Scientist: The target is a CheR-type methyltransferase domain-containing protein from Alphaproteobacteria.

Target sequence: MPGDKIRIWSAPCSTGEEPYSIALWLLENWRMVDAYNVEIIGSDIDTFAIEAAREGLYGERALSRLPASVIEAYFEPAPSNDRRIIQDLRDSVTFTAANIVDEASLAGLGTFDVIFCRNLLIYFDEQSRLSAADNLYAKLNPAGYLCLGHTESMSRISDRFLVRRFEDAIVYQRPGREE

Starting minibinder: DDDDDDVEALLEFQEGLLELLEELMDIVNSPGFGVDGKPDPLEFIVLYALLFWAPKSPEQYRALWNYLERYRRRRRDDDDDDDDFRRRRRRRRR

Co-folded model of the target and the binder:
């Protein structure tokens, strides 16, 4: 519904590429996005990455994937062939330090409708994967979606999620409310 | 010619997801979307992520962006799109 809050969490966000990419997709491809309260939160354990994400400064390699029209519309010139993403986007994405295995570090984030946790769980040991999966489930609103990396799976980590299939791709969904 | 080659490569690469995304783009951008509680925009967001996060070259990534821009232009044949340009400019200012 217009006016509804939509909360999106990118964990890890590294230096901000993923959460900013999500914002760009929505702005370019969803005319009514401004009618919603879309909140994008990026988190990472690396506080240096978080500071870089807030600064929004990117070099040619990071920008090579974008068409020139998108770069011109959303990035400003900066020294040394770098570009800085525009202030409106820097103001609209929230970046914070957090560790998805540490439940206490997630306090205060609230819950989310879509969580992107890509290419992270593969680096955890078994206990950390189990803890992260429980924390991600708890942070997901009913009927919300969890997206992992294309080589990752919950199949040996958690059975609490519904499996949703879109062609060849799989996402996970917290069951809706029961009554 | 370059545009046609890019489209063919993209279609071969992720044809099923692209078709689903196009259907959802039409829905989320239609007049009256969300007024009666339909449909859920979360699938639209998820499909964008699935399409863009799949492994691909920088050239294929750019081709996808360009394809979707051209798709949006073709869909603006609908007269209800008159305010689309102004809305996007206002959003960039906040």
């Amino acid at each position: 519904m217009p006016g509804d809050k939509i909360r999106i969490w990118s964990a890890p966000c590294s230096t901000g590429e993923e959460p900013y990419s999500i914002a760009l997709w929505l702005l370019e491809n969803w005319r009514m996005v401004d009618a919603y309260n879309v909140e994008i939160i990026g988190s990472d354990i690396d506080t240096f990455a978080i500071e870089a994400a807030r600064e929004g400064l990117y070099g040619e390699r990071a920008l090579s994937r974008l068409p020139a029209s998108v770069i011109e519309a959303y990035f400003e010139p900066a020294p040394s062939n770098d570009r800085r993403i525009i202030q409106d986007l820097r103001d609209s994405v929230t970046f914070t330090a957090a560790n998805i295995v540490d439940e206490a570090s997630l306090a205060g984030l609230g819950t989310f409708d879509v969580i992107f946790c890509r290419n992270l769980l593969i680096y955890f040991d078994e206990q950390s994967r189990l803890s992260a999966a429980d924390n991600l489930y708890a942070k997901l609103n009913p009927a919300g979606y969890l997206c992992l990396g294309h080589t990752e799976s919950m199949s040996r980590i958690s059975d609490r999620f519904l499996v949703r299939r879109f062609e060849d791709a799989i996402v996970y969904q917290r069951p809706g409310r029961e009554e | 010619d370059d545009d046609d080659d890019d489209v063919e490569a993209l279609l071969e690469f992720q044809e099923g997801l692209l078709e689903l995304l196009e259907e959802l783009m039409d829905i989320v951008n239609s007049p009256g979307f969300g007024v009666d509680g339909k449909p859920d925009p979360l699938e639209f967001i998820v499909l964008y992520a699935l399409l863009f996060w799949a492994p691909k070259s920088p050239e294929q990534y750019r081709a996808l962006w360009n394809y979707l821009e051209r798709y949006r232009r073709r869909r603006r044949d609908d007269d209800d799109d008159d305010d689309d340009f102004r809305r996007r400019r206002r959003r960039r200012r906040r």

Every structure and outcome here is a computed prediction, with nothing measured in a lab.

The first trial is P55->L, at a binder loop proline that touches the target's H150. What happens?

Colleague: It scores below the starting design, our baseline. Leucine finds no steady partner, and binder R62 loses target P67. Proline's rigid ring may help hold the loop against H150.

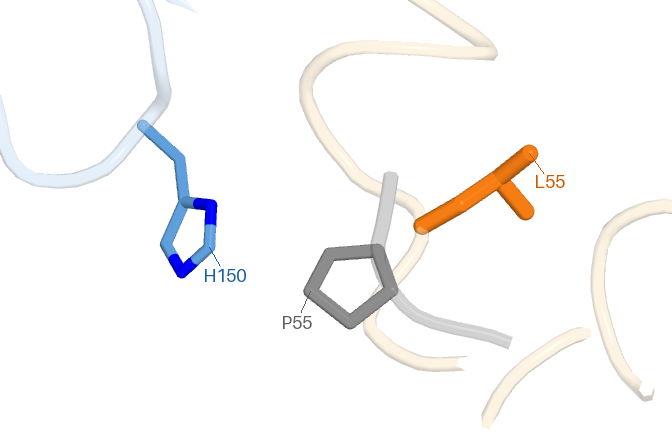
P55->L near target H150, with the old side chain gray, the new one orange and target residues blue. Dashes in these pictures mark polar contacts in a single prediction; a bond that most other predictions lack is treated as absent in the text.

Scientist: What about I45->Y/R88->H? In the binder's second helix, I45 rests against target I8 and F116, while R88 has no stable contact.

Colleague: The modelled interaction gets much weaker, with no reliable placement for the binder. Tyrosine may be too bulky for that hydrophobic spot, though the two replacements can't be separated.

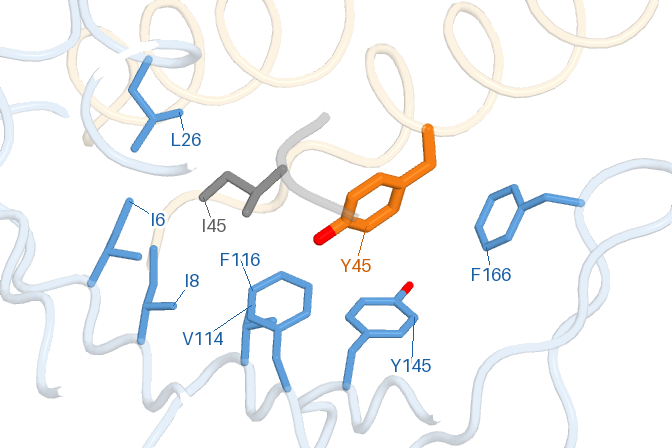
I45->Y overlaid on the baseline complex, near target I8 and F116.

Scientist: And R62->P/R88->Y? Binder R62, in the third helix, hydrogen-bonds to the backbone of target S64 and R65 and touches L66 and P67.

Colleague: That pair scores far below the baseline, and the arrangement becomes uncertain. Proline lacks a backbone NH and disrupts helices, making it the likelier culprit, but R88 changes too.

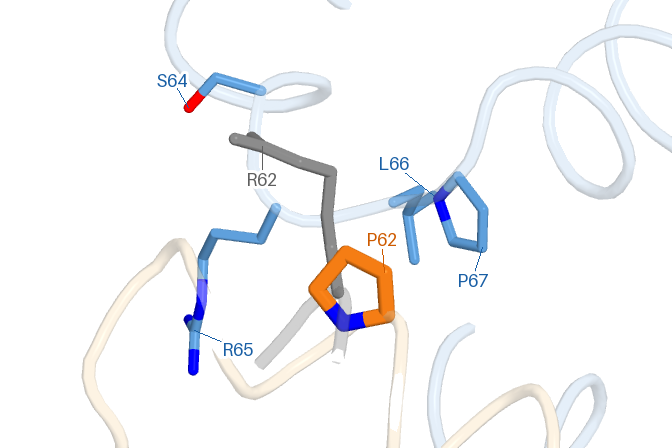
R62->P overlaid on the baseline complex, beside target S64, R65, L66 and P67.

Scientist: Next door, binder Y61 leans on target R65. How does Y61->K do?

Colleague: The modelled interaction weakens, and no trustworthy complex emerges. An aromatic ring can lie along an arginine, whereas lysine probably brings like charges together.

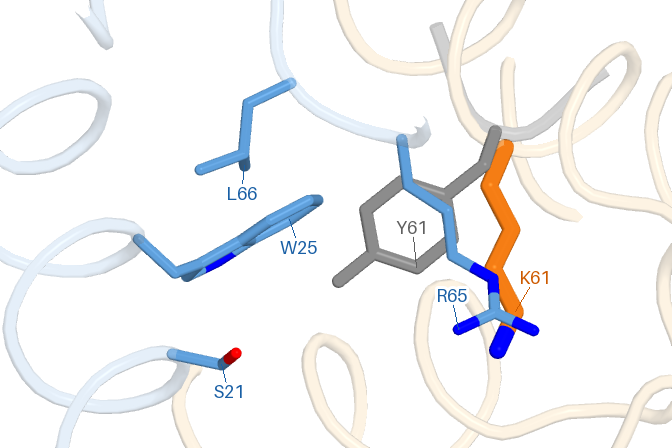
Y61->K with target S21, W25, R65 and L66.

Scientist: Take L50->R/R72->H. Binder L50 contacts target F166, A169 and V171. Binder R72 makes a salt bridge to target E28 and hydrogen bonds to its backbone and to N29.

Colleague: The design scores far below the baseline, without a dependable binding mode. Either replacement could be responsible: arginine puts charge on a hydrophobic patch, and histidine is short and mostly neutral for a salt bridge.

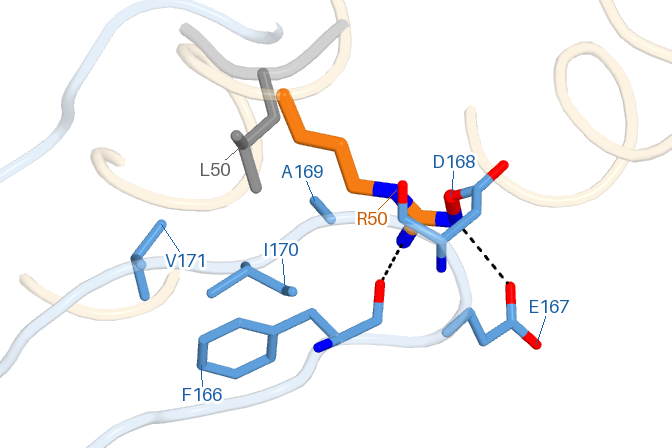
L50->R near target F166, A169 and V171.

Scientist: Binder W65 spreads across target L24, W25, E28, L66, P67 and V70. What does W65->I do?

Colleague: It makes the modelled interaction much weaker and leaves the binder's position unresolved. Isoleucine presumably can't cover the surface that the broad indole ring spans.

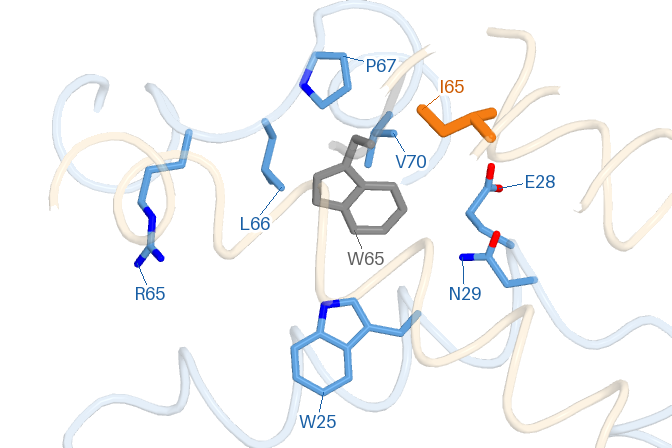
W65->I overlaid on the baseline complex, near target W25, E28, L66, P67 and V70.

Scientist: Then N29->L, in the binder's first helix? This asparagine hydrogen-bonds to the backbone of the target's own N29 and R31, and its backbone also bonds to R31.

Colleague: It scores far below the baseline, with no convincing fit. Leucine is similar in size but has no amide, so it likely leaves those target backbone groups unpartnered.

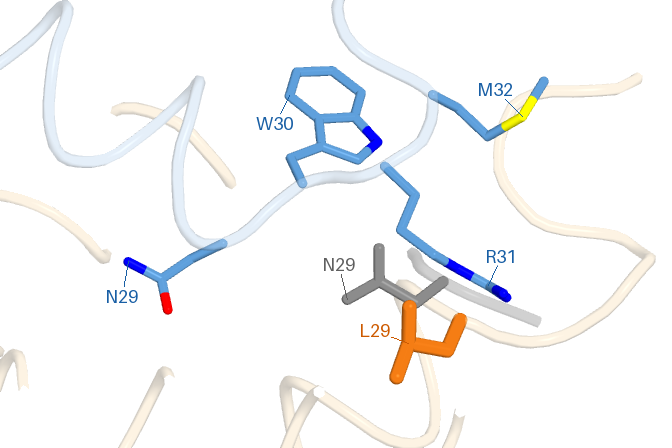
Binder N29->L overlaid on the baseline complex, beside target N29, W30, R31 and M32.

Scientist: In the second helix, binder Y48 lies against target W25. How does Y48->L fare?

Colleague: The modelled interaction gets much stronger, and this becomes the baseline. Leucine keeps W25 and adds target N29. Binder I45 gains target W30, V46 gains V114, and Y61 hydrogen-bonds to W25, although F33 loses W30 and R62 loses its backbone bond to R65. The smaller side chain may let the surrounding helices settle more snugly.

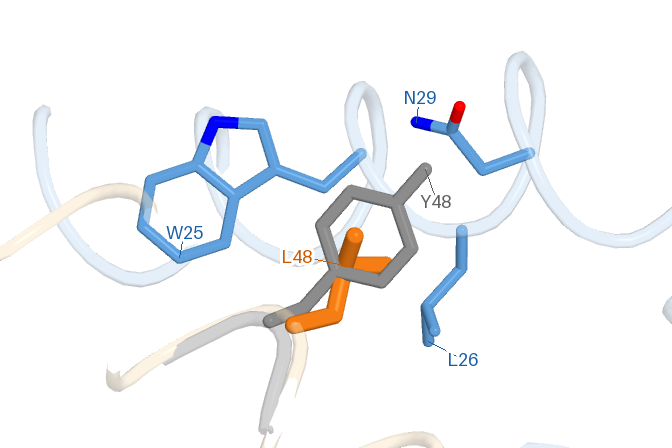
Y48->L with target W25, L26 and N29.

Scientist: With L48 in place, what about G16->N/N29->Y? Binder G16 only grazes target E167, and binder N29 has its hydrogen bonds to the target backbone.

Colleague: This scores below the baseline. N16 still only brushes E167. Y29 stays against target R31 and keeps the bond from its own backbone, but the side-chain bonds vanish, and binder E43 loses target Y145. With the leucine result, that suggests the amide matters, though G16->N may contribute.

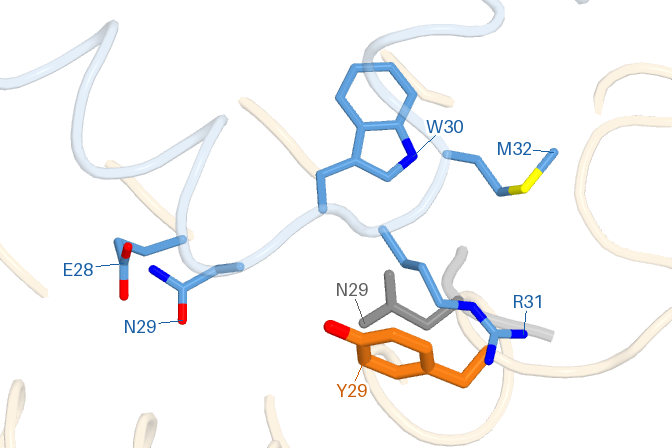
Binder N29->Y beside target N29, W30 and R31.

Scientist: Binder L47 sits against target F166. What comes of L47->F?

Colleague: A much weaker modelled interaction, with no credible docking. Pairing aromatic rings sounds attractive, but there may be room here only for something leucine's size.

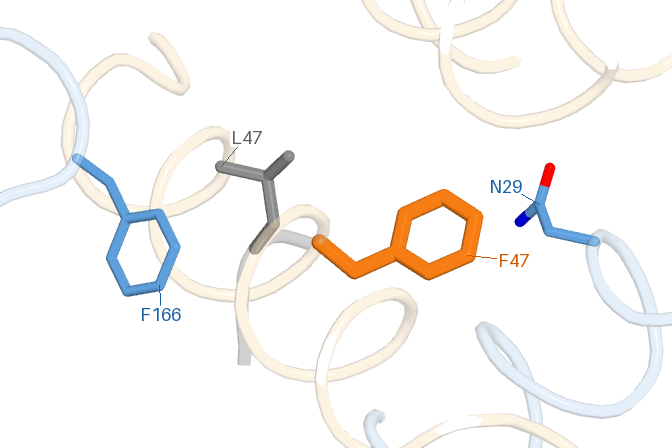
L47->F overlaid on the baseline complex, with target N29 and F166.

Scientist: How about W53->L/L64->F? Binder W53 now touches target E18, I22, W25, F116 and R118, while L64 has no regular partner.

Colleague: The pair scores above the baseline, and both replacements carry forward. L53 retains W25, F116 and R118, F64 makes no steady contact, and binder L50 loses target F166 and A169. Those contacts don't explain the gain. Leucine might relieve crowding or phenylalanine might stabilize the binder, but neither is tried alone.

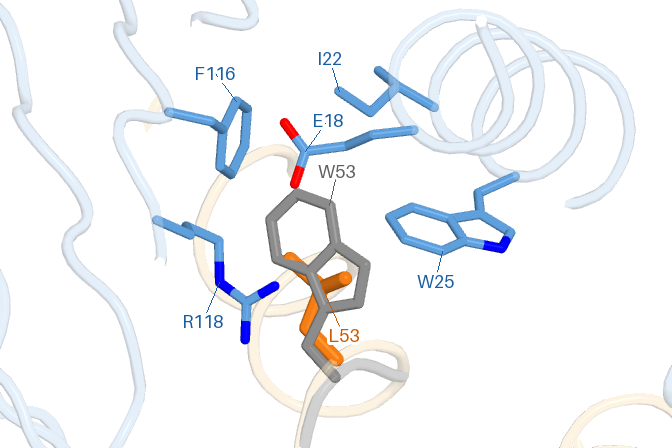
W53->L with target E18, I22, W25, F116 and R118.

Scientist: On that baseline comes V46->M. Binder V46 nestles among target V114, Y145, C147 and V171.

Colleague: The modelled interaction becomes much weaker, and where the binder sits is unclear. Methionine is hydrophobic too, but probably too long for this niche against the target's strands.

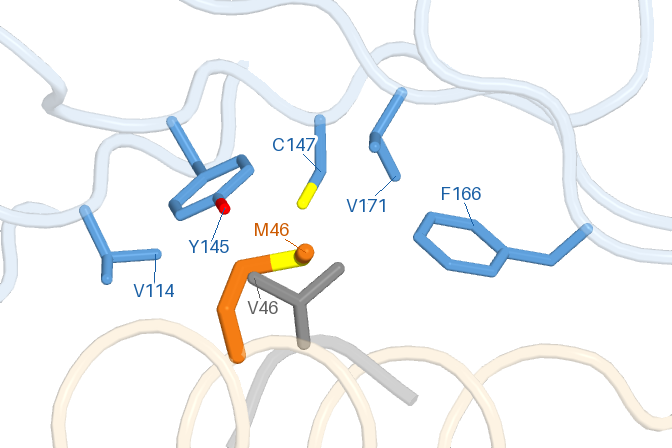
V46->M with target V114, Y145, C147, F166 and V171.

Scientist: And F52->E, where the binder's phenylalanine meets target W25?

Colleague: It scores far below the baseline. Glutamate still touches W25, but binder I45 loses target L26 and R72 loses its packing against N29, despite gains elsewhere. A carboxylate is likely a poor substitute for a nonpolar ring beside tryptophan.

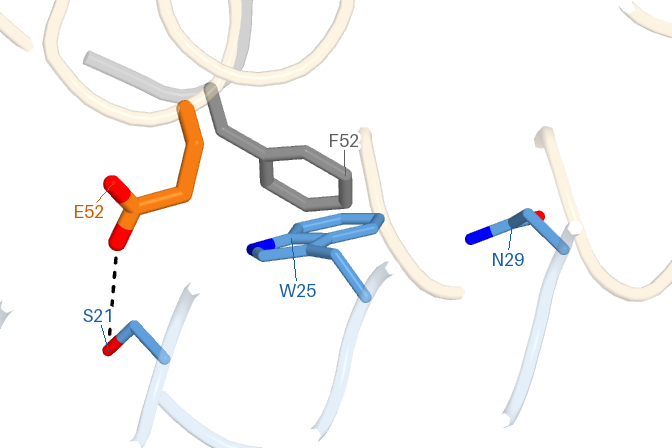
F52->E with target S21, W25 and N29.

Scientist: What about F13->L/P31->A? Binder F13 just skims target D168, and P31, in a loop, skims target R31.

Colleague: The modelled interaction gets much weaker, and no complex is predicted with confidence. Such slight contacts don't account for that. Either residue might support the binder's own shape.

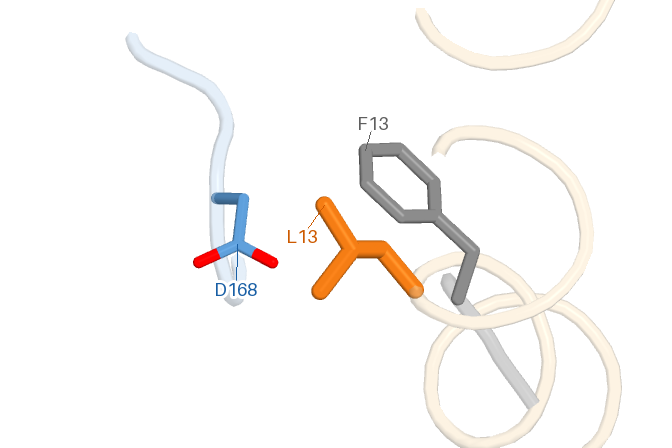
F13->L with target D168.

Scientist: Back at the binder ring that meets target W25, how does F52->W/R88->N do? Binder R88 still has no steady partner.

Colleague: It scores far below the baseline. W52 keeps W25, reaches target L66 and hydrogen-bonds to S21, while N88 stays uninvolved. However, binder A49 and L53 lose W25, and L47 loses F166. The larger ring may displace its neighbours, though the effect of R88->N isn't isolated.

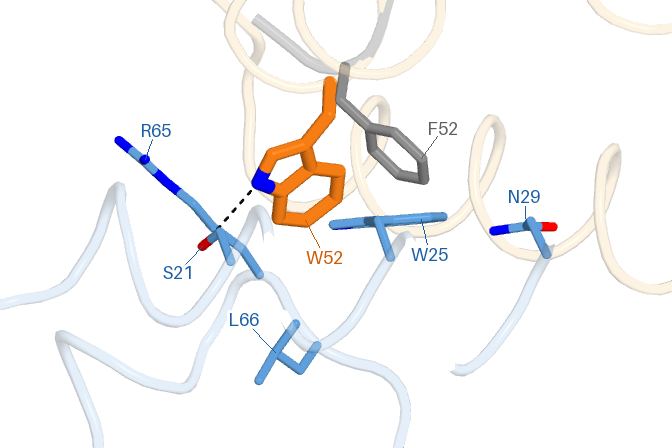
F52->W with target S21, W25, N29, R65 and L66.

Scientist: Consider L42->Y/R92->F. Binder L42 contacts target D113 and Y145, and R92, in the tail helix, lightly brushes target I86 and D88.

Colleague: The modelled interaction is much weaker, and the binder has no well-defined placement. Tyrosine could crowd the site by Y145, or losing the arginine could matter.

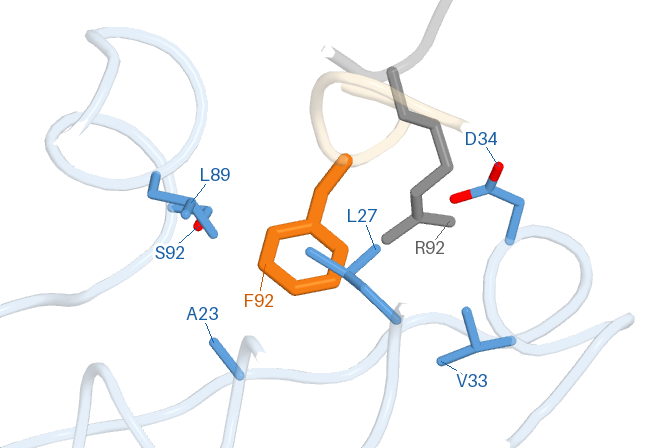
R92->F overlaid on the baseline complex, near target L27, V33, D34 and L89.

Scientist: And L42->V/F85->W? That changes the same leucine, plus a binder tail residue with no consistent contact.

Colleague: It scores about level with the baseline, which stays. V42 keeps target Y145 but loses D113. W85 reaches target R31 and binder R86 forms a salt bridge with E28, while binder N29 loses its own backbone's bond to R31 and V46 loses C147. Gains and losses may cancel.

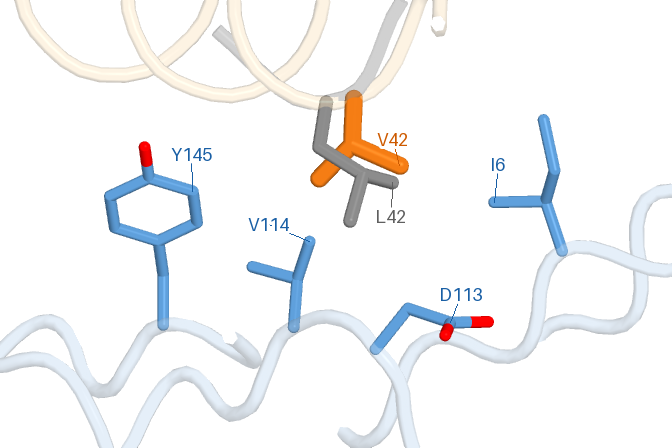
L42->V with target I6, D113, V114 and Y145.

Scientist: Which design comes out best overall?

Colleague: The one carrying Y48->L/W53->L/L64->F. It scores far above the start, with a confidently predicted interface.

Final sequence: DDDDDDVEALLEFQEGLLELLEELMDIVNSPGFGVDGKPDPLEFIVLLALLFLAPKSPEQYRAFWNYLERYRRRRRDDDDDDDDFRRRRRRRRR

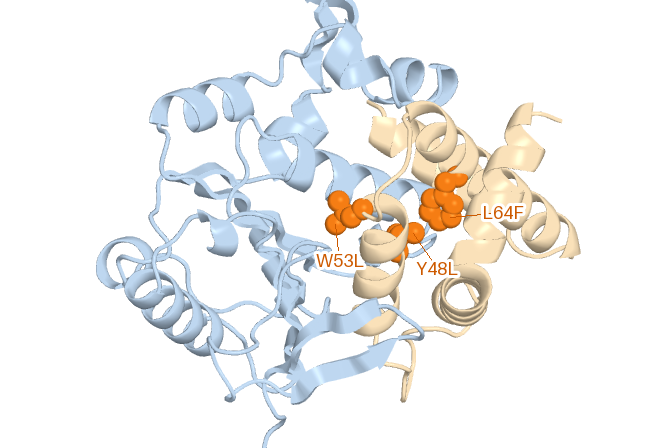
The final complex, with the target pale blue, the binder pale orange and the side chains that differ from the start as orange spheres.

Scientist: So what does this target want from a binder?

Colleague: The predictions favor a helix of closely fitted hydrophobic side chains. Binder I45 faces target I6, L26 and W30, V46 fits by Y145 and C147, L47 meets F166, and L50 meets V171. Around target W25, they favor leucine at binder position 48, phenylalanine at 52 and tryptophan at 65. Leucine also suits 53, with its credit shared with F64.

At the edges, they favor keeping binder N29 and R62 for hydrogen bonds to the target backbone, R72 for target E28, Y61 beside target R65, and P55 by H150. The evidence for R62 and R72, as for I45 and L50, comes from paired replacements.

They argue against added bulk at binder positions 46 and 47, charge at 52 or 61, and shrinking W65. Extra contacts alone don't ensure a stronger modelled interaction, and residues that hardly meet the target can't be assumed free to change.